Side-chain swaps in a helical minibinder against a DUF423 protein

The starting design is a 69-residue minibinder that lays two helices against a largely helical, hydrophobic face of a DUF423 domain-containing protein from Nibricoccus aquaticus. Structures and outcomes alike are computed rather than measured, with each effect resting on how a structure prediction model scores the interface.

Target sequence: MGRMKAAAGILGLTGLALGAFGAHALKSRLSAAGTLTNWETAVHYHLIHAVALLALAAINTLPASRSARWHDRAALSWIIGACCFSGSLYLMALGGPRWLWPVTPLGGLFLLAGWGCLLVREQSSDSADKKI

Starting binder sequence: SEEDEAELAALDEIEAEARTQLAMVEDFKASLDDDDDEEYFMSKIWIRLFKYALSLIDDLKEEIKKRMQ

In silico complex, binder last:
Amino acid sequence: MGRMKAAAGILGLTGLALGAFGAHALKSRLSAAGTLTNWETAVHYHLIHAVALLALAAINTLPASRSARWHDRAALSWIIGACCFSGSLYLMALGGPRWLWPVTPLGGLFLLAGWGCLLVREQSSDSADKKI
Amino acid sequence: SEEDEAELAALDEIEAEARTQLAMVEDFKASLDDDDDEEYFMSKIWIRLFKYALSLIDDLKEEIKKRMQ
């Protein structure tokens, strides 16, 4: 529980900081490199998934949260995905090494898999006694 | 149900794309020579992570298939 909230806080803080850098300190460098749009995309996905992770942490406080392991898998996939997707875009926007090219689609896959984990439908708690 | 079938179809599409990307990374790794040590090491990490993500997709598909029984 606290781990998801802490991770969301870290992603939110770092996403806002990197957004501010792209709008201010790094703007001329990114514009000259032609990568400002890539940086802005990275910030967008970074912050969307910070918010998604915070929302998932709140959902996990509900008493009938029987998909807790799938929520943990979603959170982990989103954290890995945002780091890979946005992290690779940040680095490539600044002239990072060419071996980063597979990291962006890998990140996208983890983001998608994380949202997929939410497709696992919860059964109501009143029907859960059948096996026990 | 039609919703469960649609979810499985969407996961199949995601899996197919992931396997395409995995094959591209494996081909990239096979194309590297001795001068590309960093690329070789990093591509091994990427391959393991793609395989982990595919395993997660398989688990999702199995959970949905259980609900269809």
């Amino acid at each position: 529980m606290g781990r998801m909230k802490a991770a969301a806080g870290i992603l939110g803080l770092t996403g806002l900081a990197l957004g501010a850098f792209g709008a201010h300190a790094l703007k001329s460098r990114l514009s000259a490199a032609g990568t400002l749009t890539n940086w802005e995309t990275a910030v967008h996905y970074h912050l969307i998934h910070a918010v998604a992770l915070l929302a998932l942490a709140a959902i996990n406080t509900l008493p009938a949260s029987r998909s807790a392991r799938w929520h943990d898998r979603a959170a982990l996939s989103w954290i890995i995905g945002a780091c890979c997707f946005s992290g690779s875009l940040y680095l490539m926007a600044l002239g990072g090494p060419r071996w980063l090219w597979p990291v962006t689609p890998l990140g996208g896959l983890f983001l998608l898999a994380g949202w997929g984990c939410l497709l696992v439908r919860e059964q109501s708690s009143d029907s859960a006694d059948k096996k026990i | 149900s039609e919703e469960d079938e649609a979810e499985l179809a969407a996961l199949d599409e995601i899996e197919a794309e992931a396997r395409t990307q995995l094959a591209m990374v494996e081909d990239f790794k096979a194309s590297l020579d001795d001068d590309d040590d960093e690329e070789y090491f990093m591509s091994k990490i990427w391959i393991r992570l793609f395989k982990y993500a595919l395993s997660l997709i398989d688990d999702l598909k199995e959970e949905i298939k259980k609900r269809m029984q």

The binder's first helix runs from target Arg121 and Leu119, past Leu109 and Pro105, to Trp101. Its second helix returns from target Trp99, across Leu106, Leu109 and Phe110, to Gly116, Cys117 and Trp70. At that end, acidic binder residues form salt bridges with target Arg69, Arg73 and Arg121. Each step makes one swap in the current lead, the best design so far, and is judged against it.

The first step changes binder Leu60 to Ala. This second-helix leucine rests against target Trp70, Gly116 and Cys117. The variant ranks worse than the starting design and is set aside. It has no reliably predicted placement, but a methyl group is probably too short to fill the space beside the target's glycine.

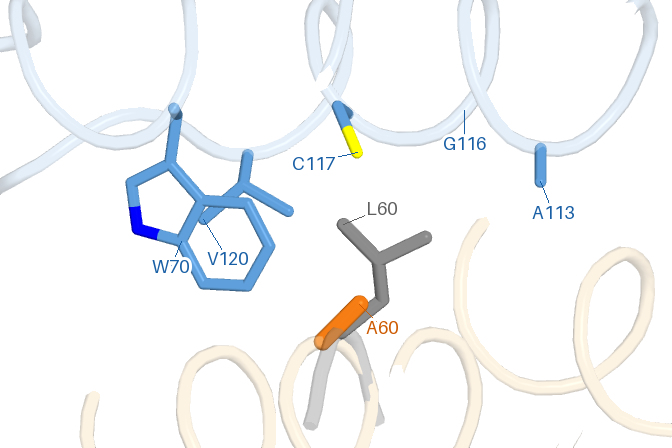
Leu60 to Ala, with the old side chain in gray, the new one in orange, and target residues including Trp70, Gly116 and Cys117 in blue. Here and below, any dashes link polar atoms that lie close in one sampled model; only those that persist from model to model count as bonds in the text.

The next swap, Leu60 to Phe, replaces the same leucine on the same patch. It scores far below the starting design. The model again cannot place the binder with confidence, and a plausible reading is that a broad, rigid ring does not fit where leucine does.

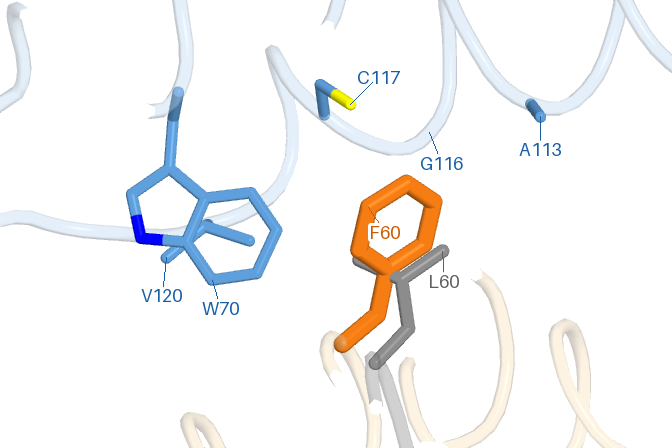
Leu60 to Phe beside target Trp70, Gly116 and Cys117.

Near the beginning of the second helix, binder Glu39 leans on target Trp99. Swapping Glu39 to Asp is predicted to be helpful, and this variant becomes the current lead. Aspartate keeps the negative charge on a shorter side chain and still touches the same tryptophan, so its contacts do not explain the gain.

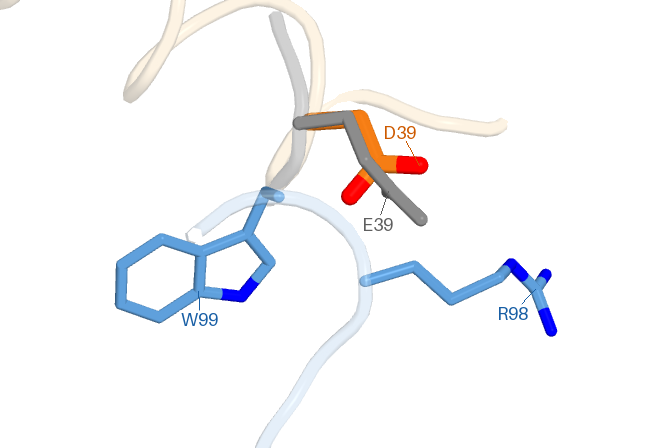
Glu39 to Asp with target Arg98 and Trp99.

In this lead, binder Leu56 lies against target Arg73, Ala113 and Cys117. Changing Leu56 to Asn ranks far worse. No dependable pose emerges, perhaps because the polar amide would give up water in a mostly nonpolar site without gaining hydrogen bonds in return.

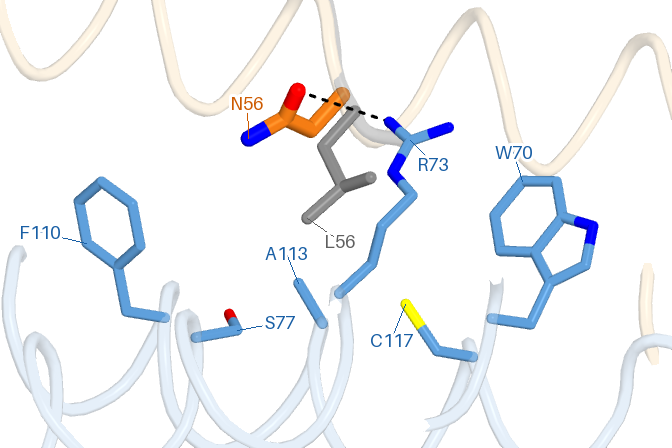
Leu56 to Asn near target Arg73, Ala113 and Cys117.

Binder Trp46 sits against target Trp99, Pro102 and Val103 and hydrogen-bonds to the backbone of that Trp99. The swap of Trp46 to Tyr is predicted to be very harmful. The resulting arrangement is uncertain, but tyrosine's smaller ring and differently placed donor probably cannot supply both the packing and the hydrogen bond.

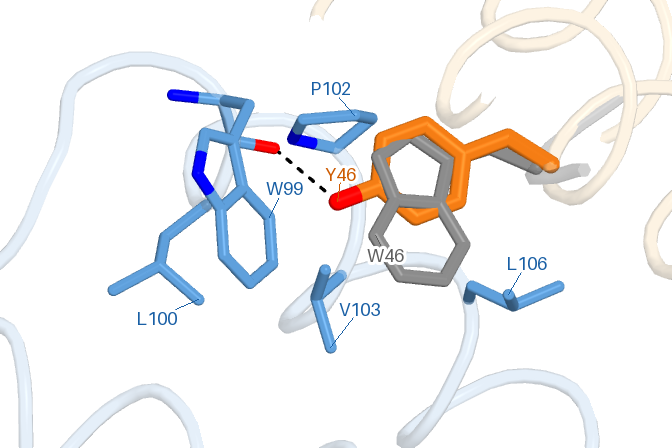
Trp46 to Tyr with target Trp99, Pro102 and Val103.

Binder Leu60 to Arg revisits the leucine that covers target Trp70, Gly116 and Cys117. This design scores far below the current lead. Its position on the target is unresolved, and the likely difficulty is burying a long, charged side chain in a snug hydrophobic site.

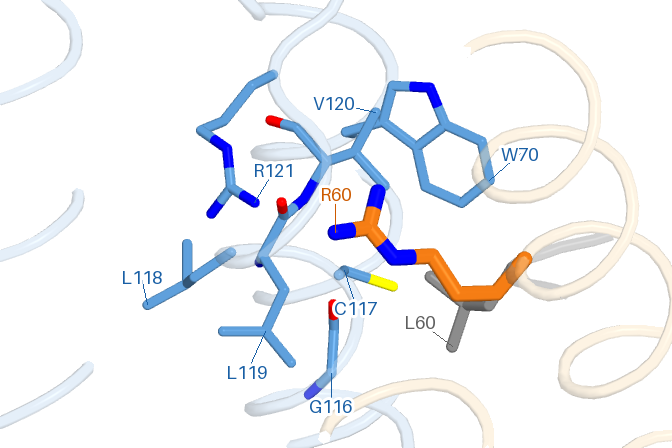
Leu60 to Arg, laid onto the earlier design's pose, near target Trp70, Gly116 and Cys117.

One helical turn along, binder Glu63 touches target Trp70 and Val120 in the current lead. With Glu63 to Asp, the design ranks much worse. No trustworthy pose is available, but since the charge is unchanged, the loss may reflect the reach and packing surface of glutamate's extra methylene. The same shortening that helps at binder position 39 is costly here.

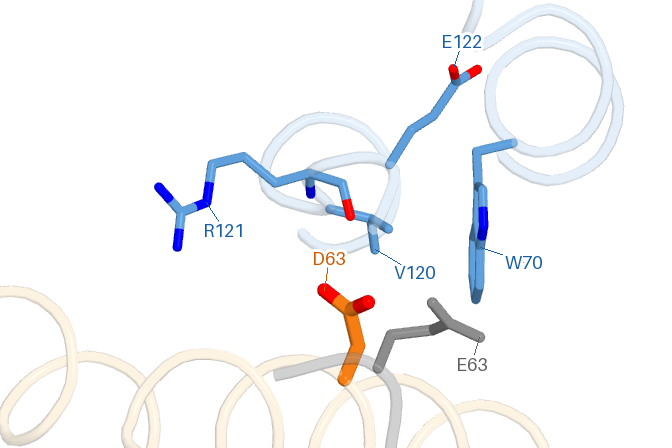
Glu63 to Asp beside target Trp70, Val120 and Arg121.

Midway along the second helix, binder Leu49 meets target Leu106. Swapping Leu49 to Tyr is predicted to be strongly harmful. The model settles on no convincing complex, possibly because a bulky ring with a polar tip disrupts a close fit between two leucines.

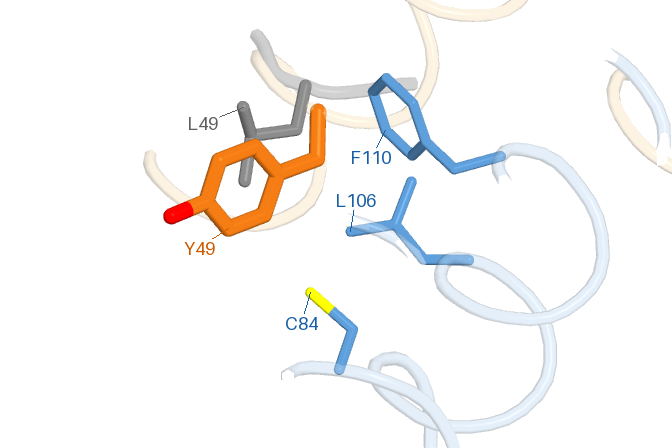
Leu49 to Tyr, laid onto the earlier design's pose, with target Cys84, Leu106 and Phe110.

The swap of binder Tyr52 to His alters the ring that lies against target Phe110. The result scores far below the current lead. Its geometry is in doubt, though the smaller, more polar imidazole is probably a poorer partner for an exposed phenyl ring.

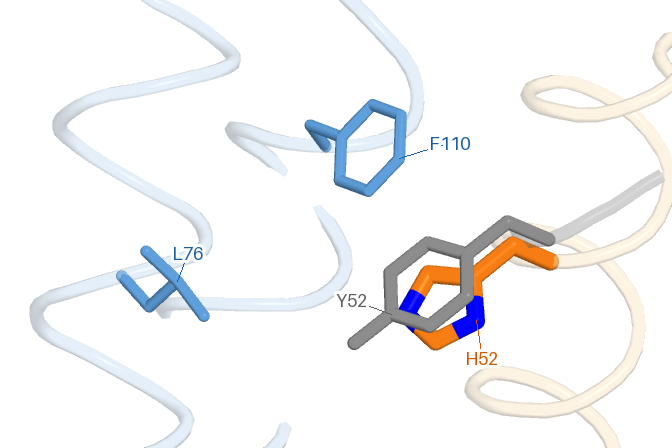
Tyr52 to His near target Leu76 and Phe110.

Next door, binder Ala53 contacts target Leu109 and Phe110. Changing Ala53 to Ile ranks worse, so alanine stays. Isoleucine keeps both partners and adds target Ala113, but binder Ile57 loses its contact with target Leu109. A side chain that branches right beside the backbone may disturb the neighbouring packing.

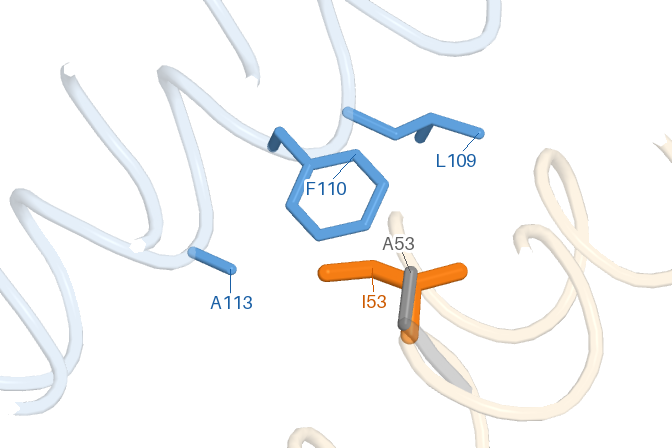
Ala53 to Ile with target Leu109, Phe110 and Ala113.

Binder Glu38, early in the second helix, both touches and hydrogen-bonds to target Trp99 in the current lead. Glu38 to Ala is predicted to be harmful. Alanine makes no consistent contact with the target, and binder Ile57 again parts from target Leu109. Losing the interactions with the tryptophan is the simplest explanation.

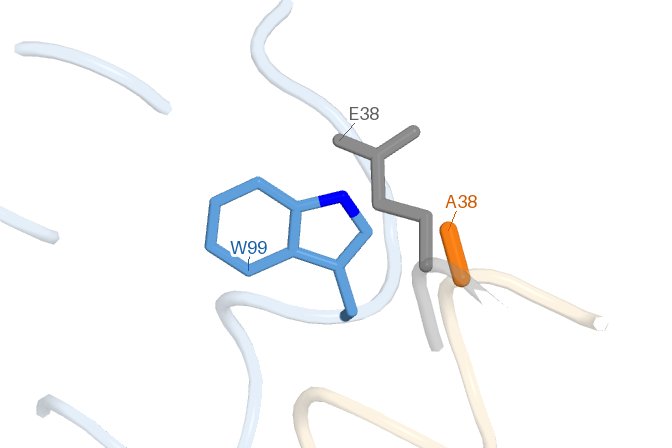
Glu38 to Ala beside target Trp99.

On the first helix, binder Ile14 rests on target Leu112. The step from Ile14 to Asn scores far below the current lead. The binder can no longer be placed reliably. Asparagine probably sacrifices hydrophobic contact, and its low helix propensity may add to the cost.

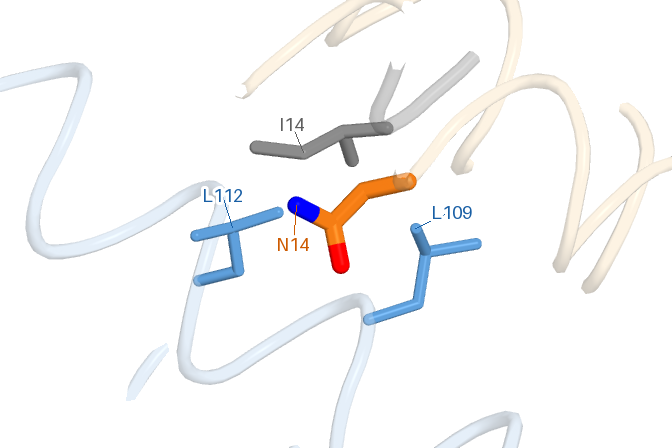
Ile14 to Asn near target Leu109 and Leu112.

A turn further on, binder Ala18 faces target Leu109. Swapping Ala18 to Lys ranks far worse. Without a credible pose the cause is conjecture, but a long, charged side chain seems ill suited to a close approach against leucine.

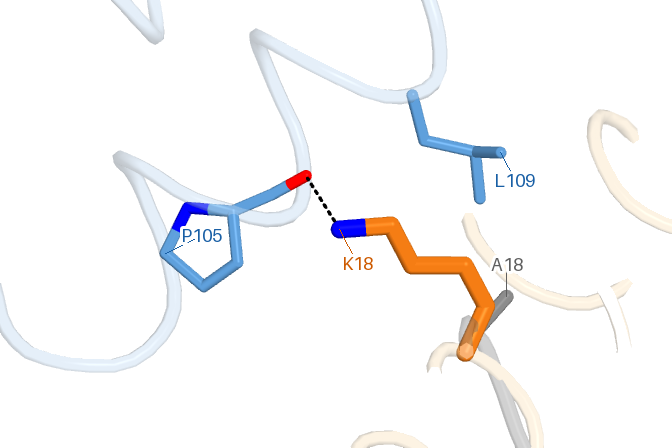
Ala18 to Lys with target Pro105 and Leu109.

Binder Ala53 to Leu returns to the alanine against target Leu109 and Phe110. The variant scores far above the current lead and replaces it, carrying Asp39 along. Leucine keeps the same partners while the surrounding contacts shift: binder Glu17 now meets target Leu109, binder Ala18 and Phe50 leave it, and binder Leu56 leaves target Ala113. Leucine may fill the space better than alanine and, by branching one carbon further out, avoid the crowding suspected for isoleucine.

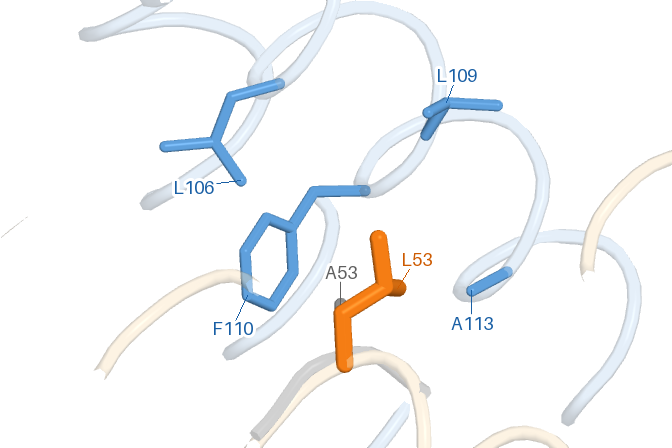
Ala53 to Leu among target Leu106, Leu109, Phe110 and Ala113.

In the new lead, binder Leu60 still covers target Trp70, Gly116 and Cys117. Leu60 to Met is predicted to be harmless, ranking about the same, and leucine is retained. Methionine holds those contacts and also reaches target Ala113 and Val120, to no evident advantage. Taken with the alanine, phenylalanine and arginine variants, this suggests a site for a medium-sized, nonpolar side chain without a ring.

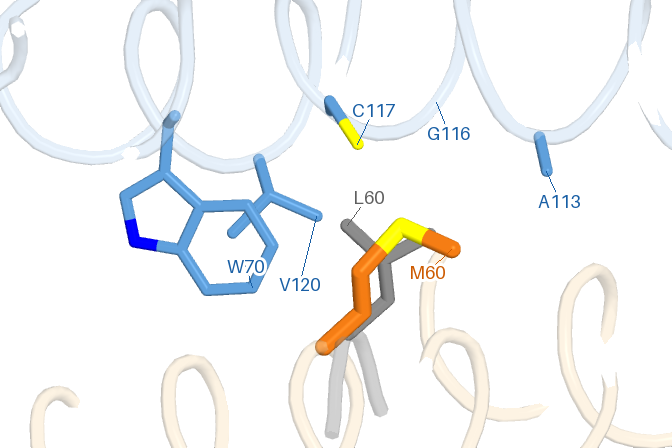
Leu60 to Met with target Trp70, Ala113, Gly116, Cys117 and Val120.

Binder Phe50, on the second helix, lies against target Leu106. Changing Phe50 to Tyr scores about level with the current lead and is not carried forward. Tyrosine preserves the contact and adds hydrogen bonds to the backbone of target Pro102 and Leu106. These may do no more than repay the cost of removing its hydroxyl from water.

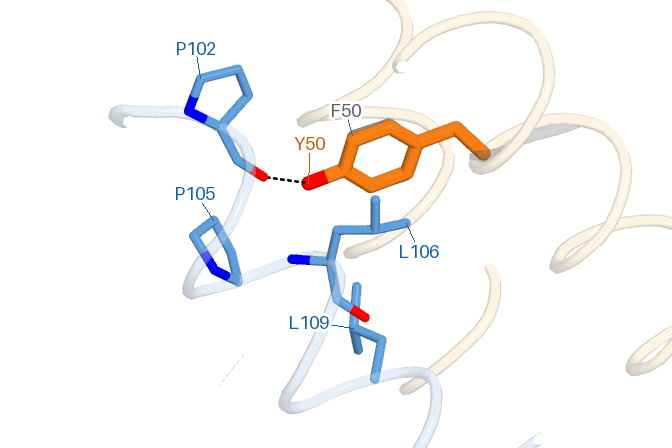
Phe50 to Tyr near target Pro102 and Leu106.

Binder Asp36 sits in the loop between the helices, with no lasting target contact. Asp36 to Glu ranks neither better nor worse, leaving the lead unchanged. Glutamate also stays clear of the target, which probably explains the tolerance. A salt bridge that the current lead makes between binder Asp39 and target Arg98 disappears without apparent cost.

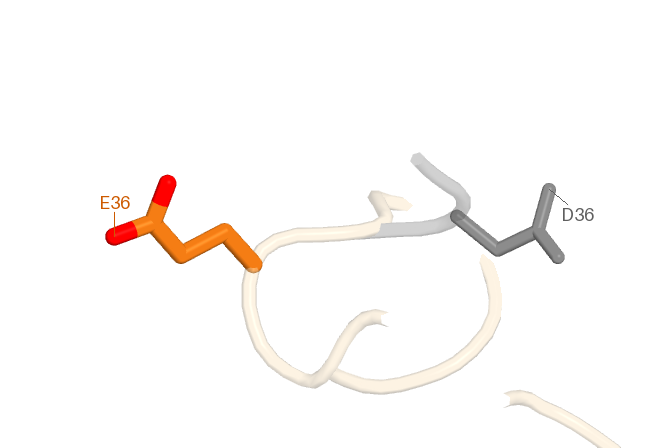
Asp36 to Glu, with the old binder laid onto the new pose and no target residue near enough to draw.

Back on the second helix, binder Asp59 forms a salt bridge with target Arg73. The swap of Asp59 to Thr scores below the current lead. Threonine touches target Trp70 instead, which apparently does not make up for the missing charge pair.

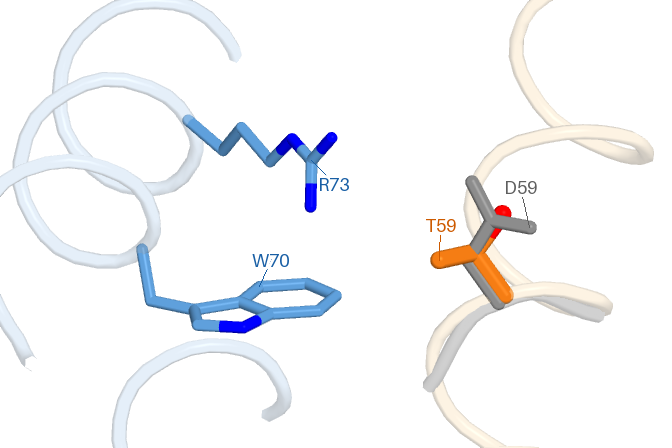
Asp59 to Thr beside target Trp70 and Arg73.

Binder Leu56 now rests against target Arg73 and Cys117. Changing Leu56 to Trp is predicted to be severely harmful. Tryptophan keeps target Arg73 but trades Cys117 for Leu76, as though too large for leucine's niche. Together with the asparagine result, this suggests that both size and hydrophobicity matter here.

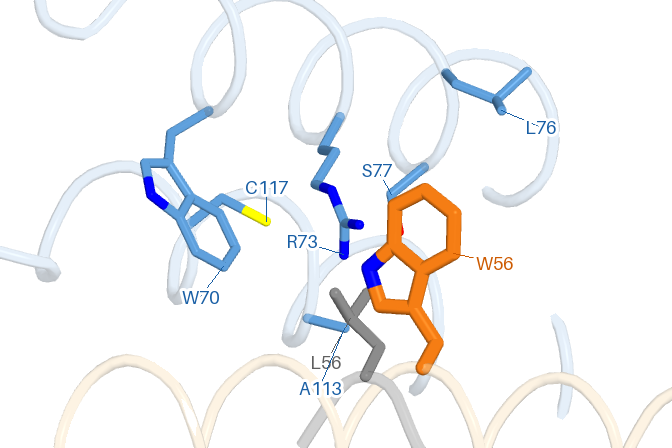
Leu56 to Trp with target Arg73, Leu76 and Cys117.

The best design overall carries Glu39 to Asp and Ala53 to Leu. It ranks far better than the starting design, and its interface is predicted with confidence.

Final binder sequence: SEEDEAELAALDEIEAEARTQLAMVEDFKASLDDDDDEDYFMSKIWIRLFKYLLSLIDDLKEEIKKRMQ

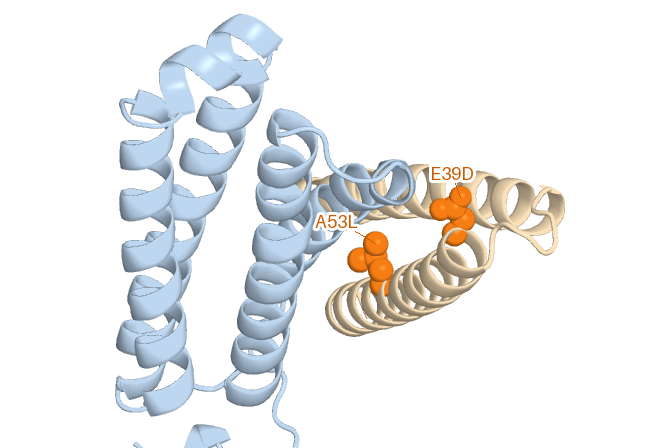
The whole final complex, with the target in pale blue, the binder in pale orange, and the changed binder side chains Asp39 and Leu53 as orange spheres.

Against this target, the predictions favor a binder with a closely fitted hydrophobic stripe along its second helix. Binder position 53, over target Leu109 and Phe110, does best with leucine among the residues tried. Leucine also suits binder positions 49 and 56, while position 60, facing target Trp70, Gly116 and Cys117, accepts leucine or methionine. The preferred aromatics are binder Trp46, bonded to the backbone of target Trp99, and binder Tyr52, against target Phe110, with either phenylalanine or tyrosine at position 50. On the first helix, the predictions favor a hydrophobic Ile14 and a small Ala18.

Toward the ends of the stripe, they favor acidic binder residues: Glu38 and Asp39 by target Trp99 and Arg98, Asp59 opposite target Arg73, and the full length of Glu63 against target Trp70 and Val120. They argue against putting polar or charged groups into the hydrophobic contacts, replacing the fitted leucines with rings, using isoleucine at binder position 53, and shortening the side chains at binder positions 38, 60 or 63. Matching shape appears to matter more here than simply adding contacts.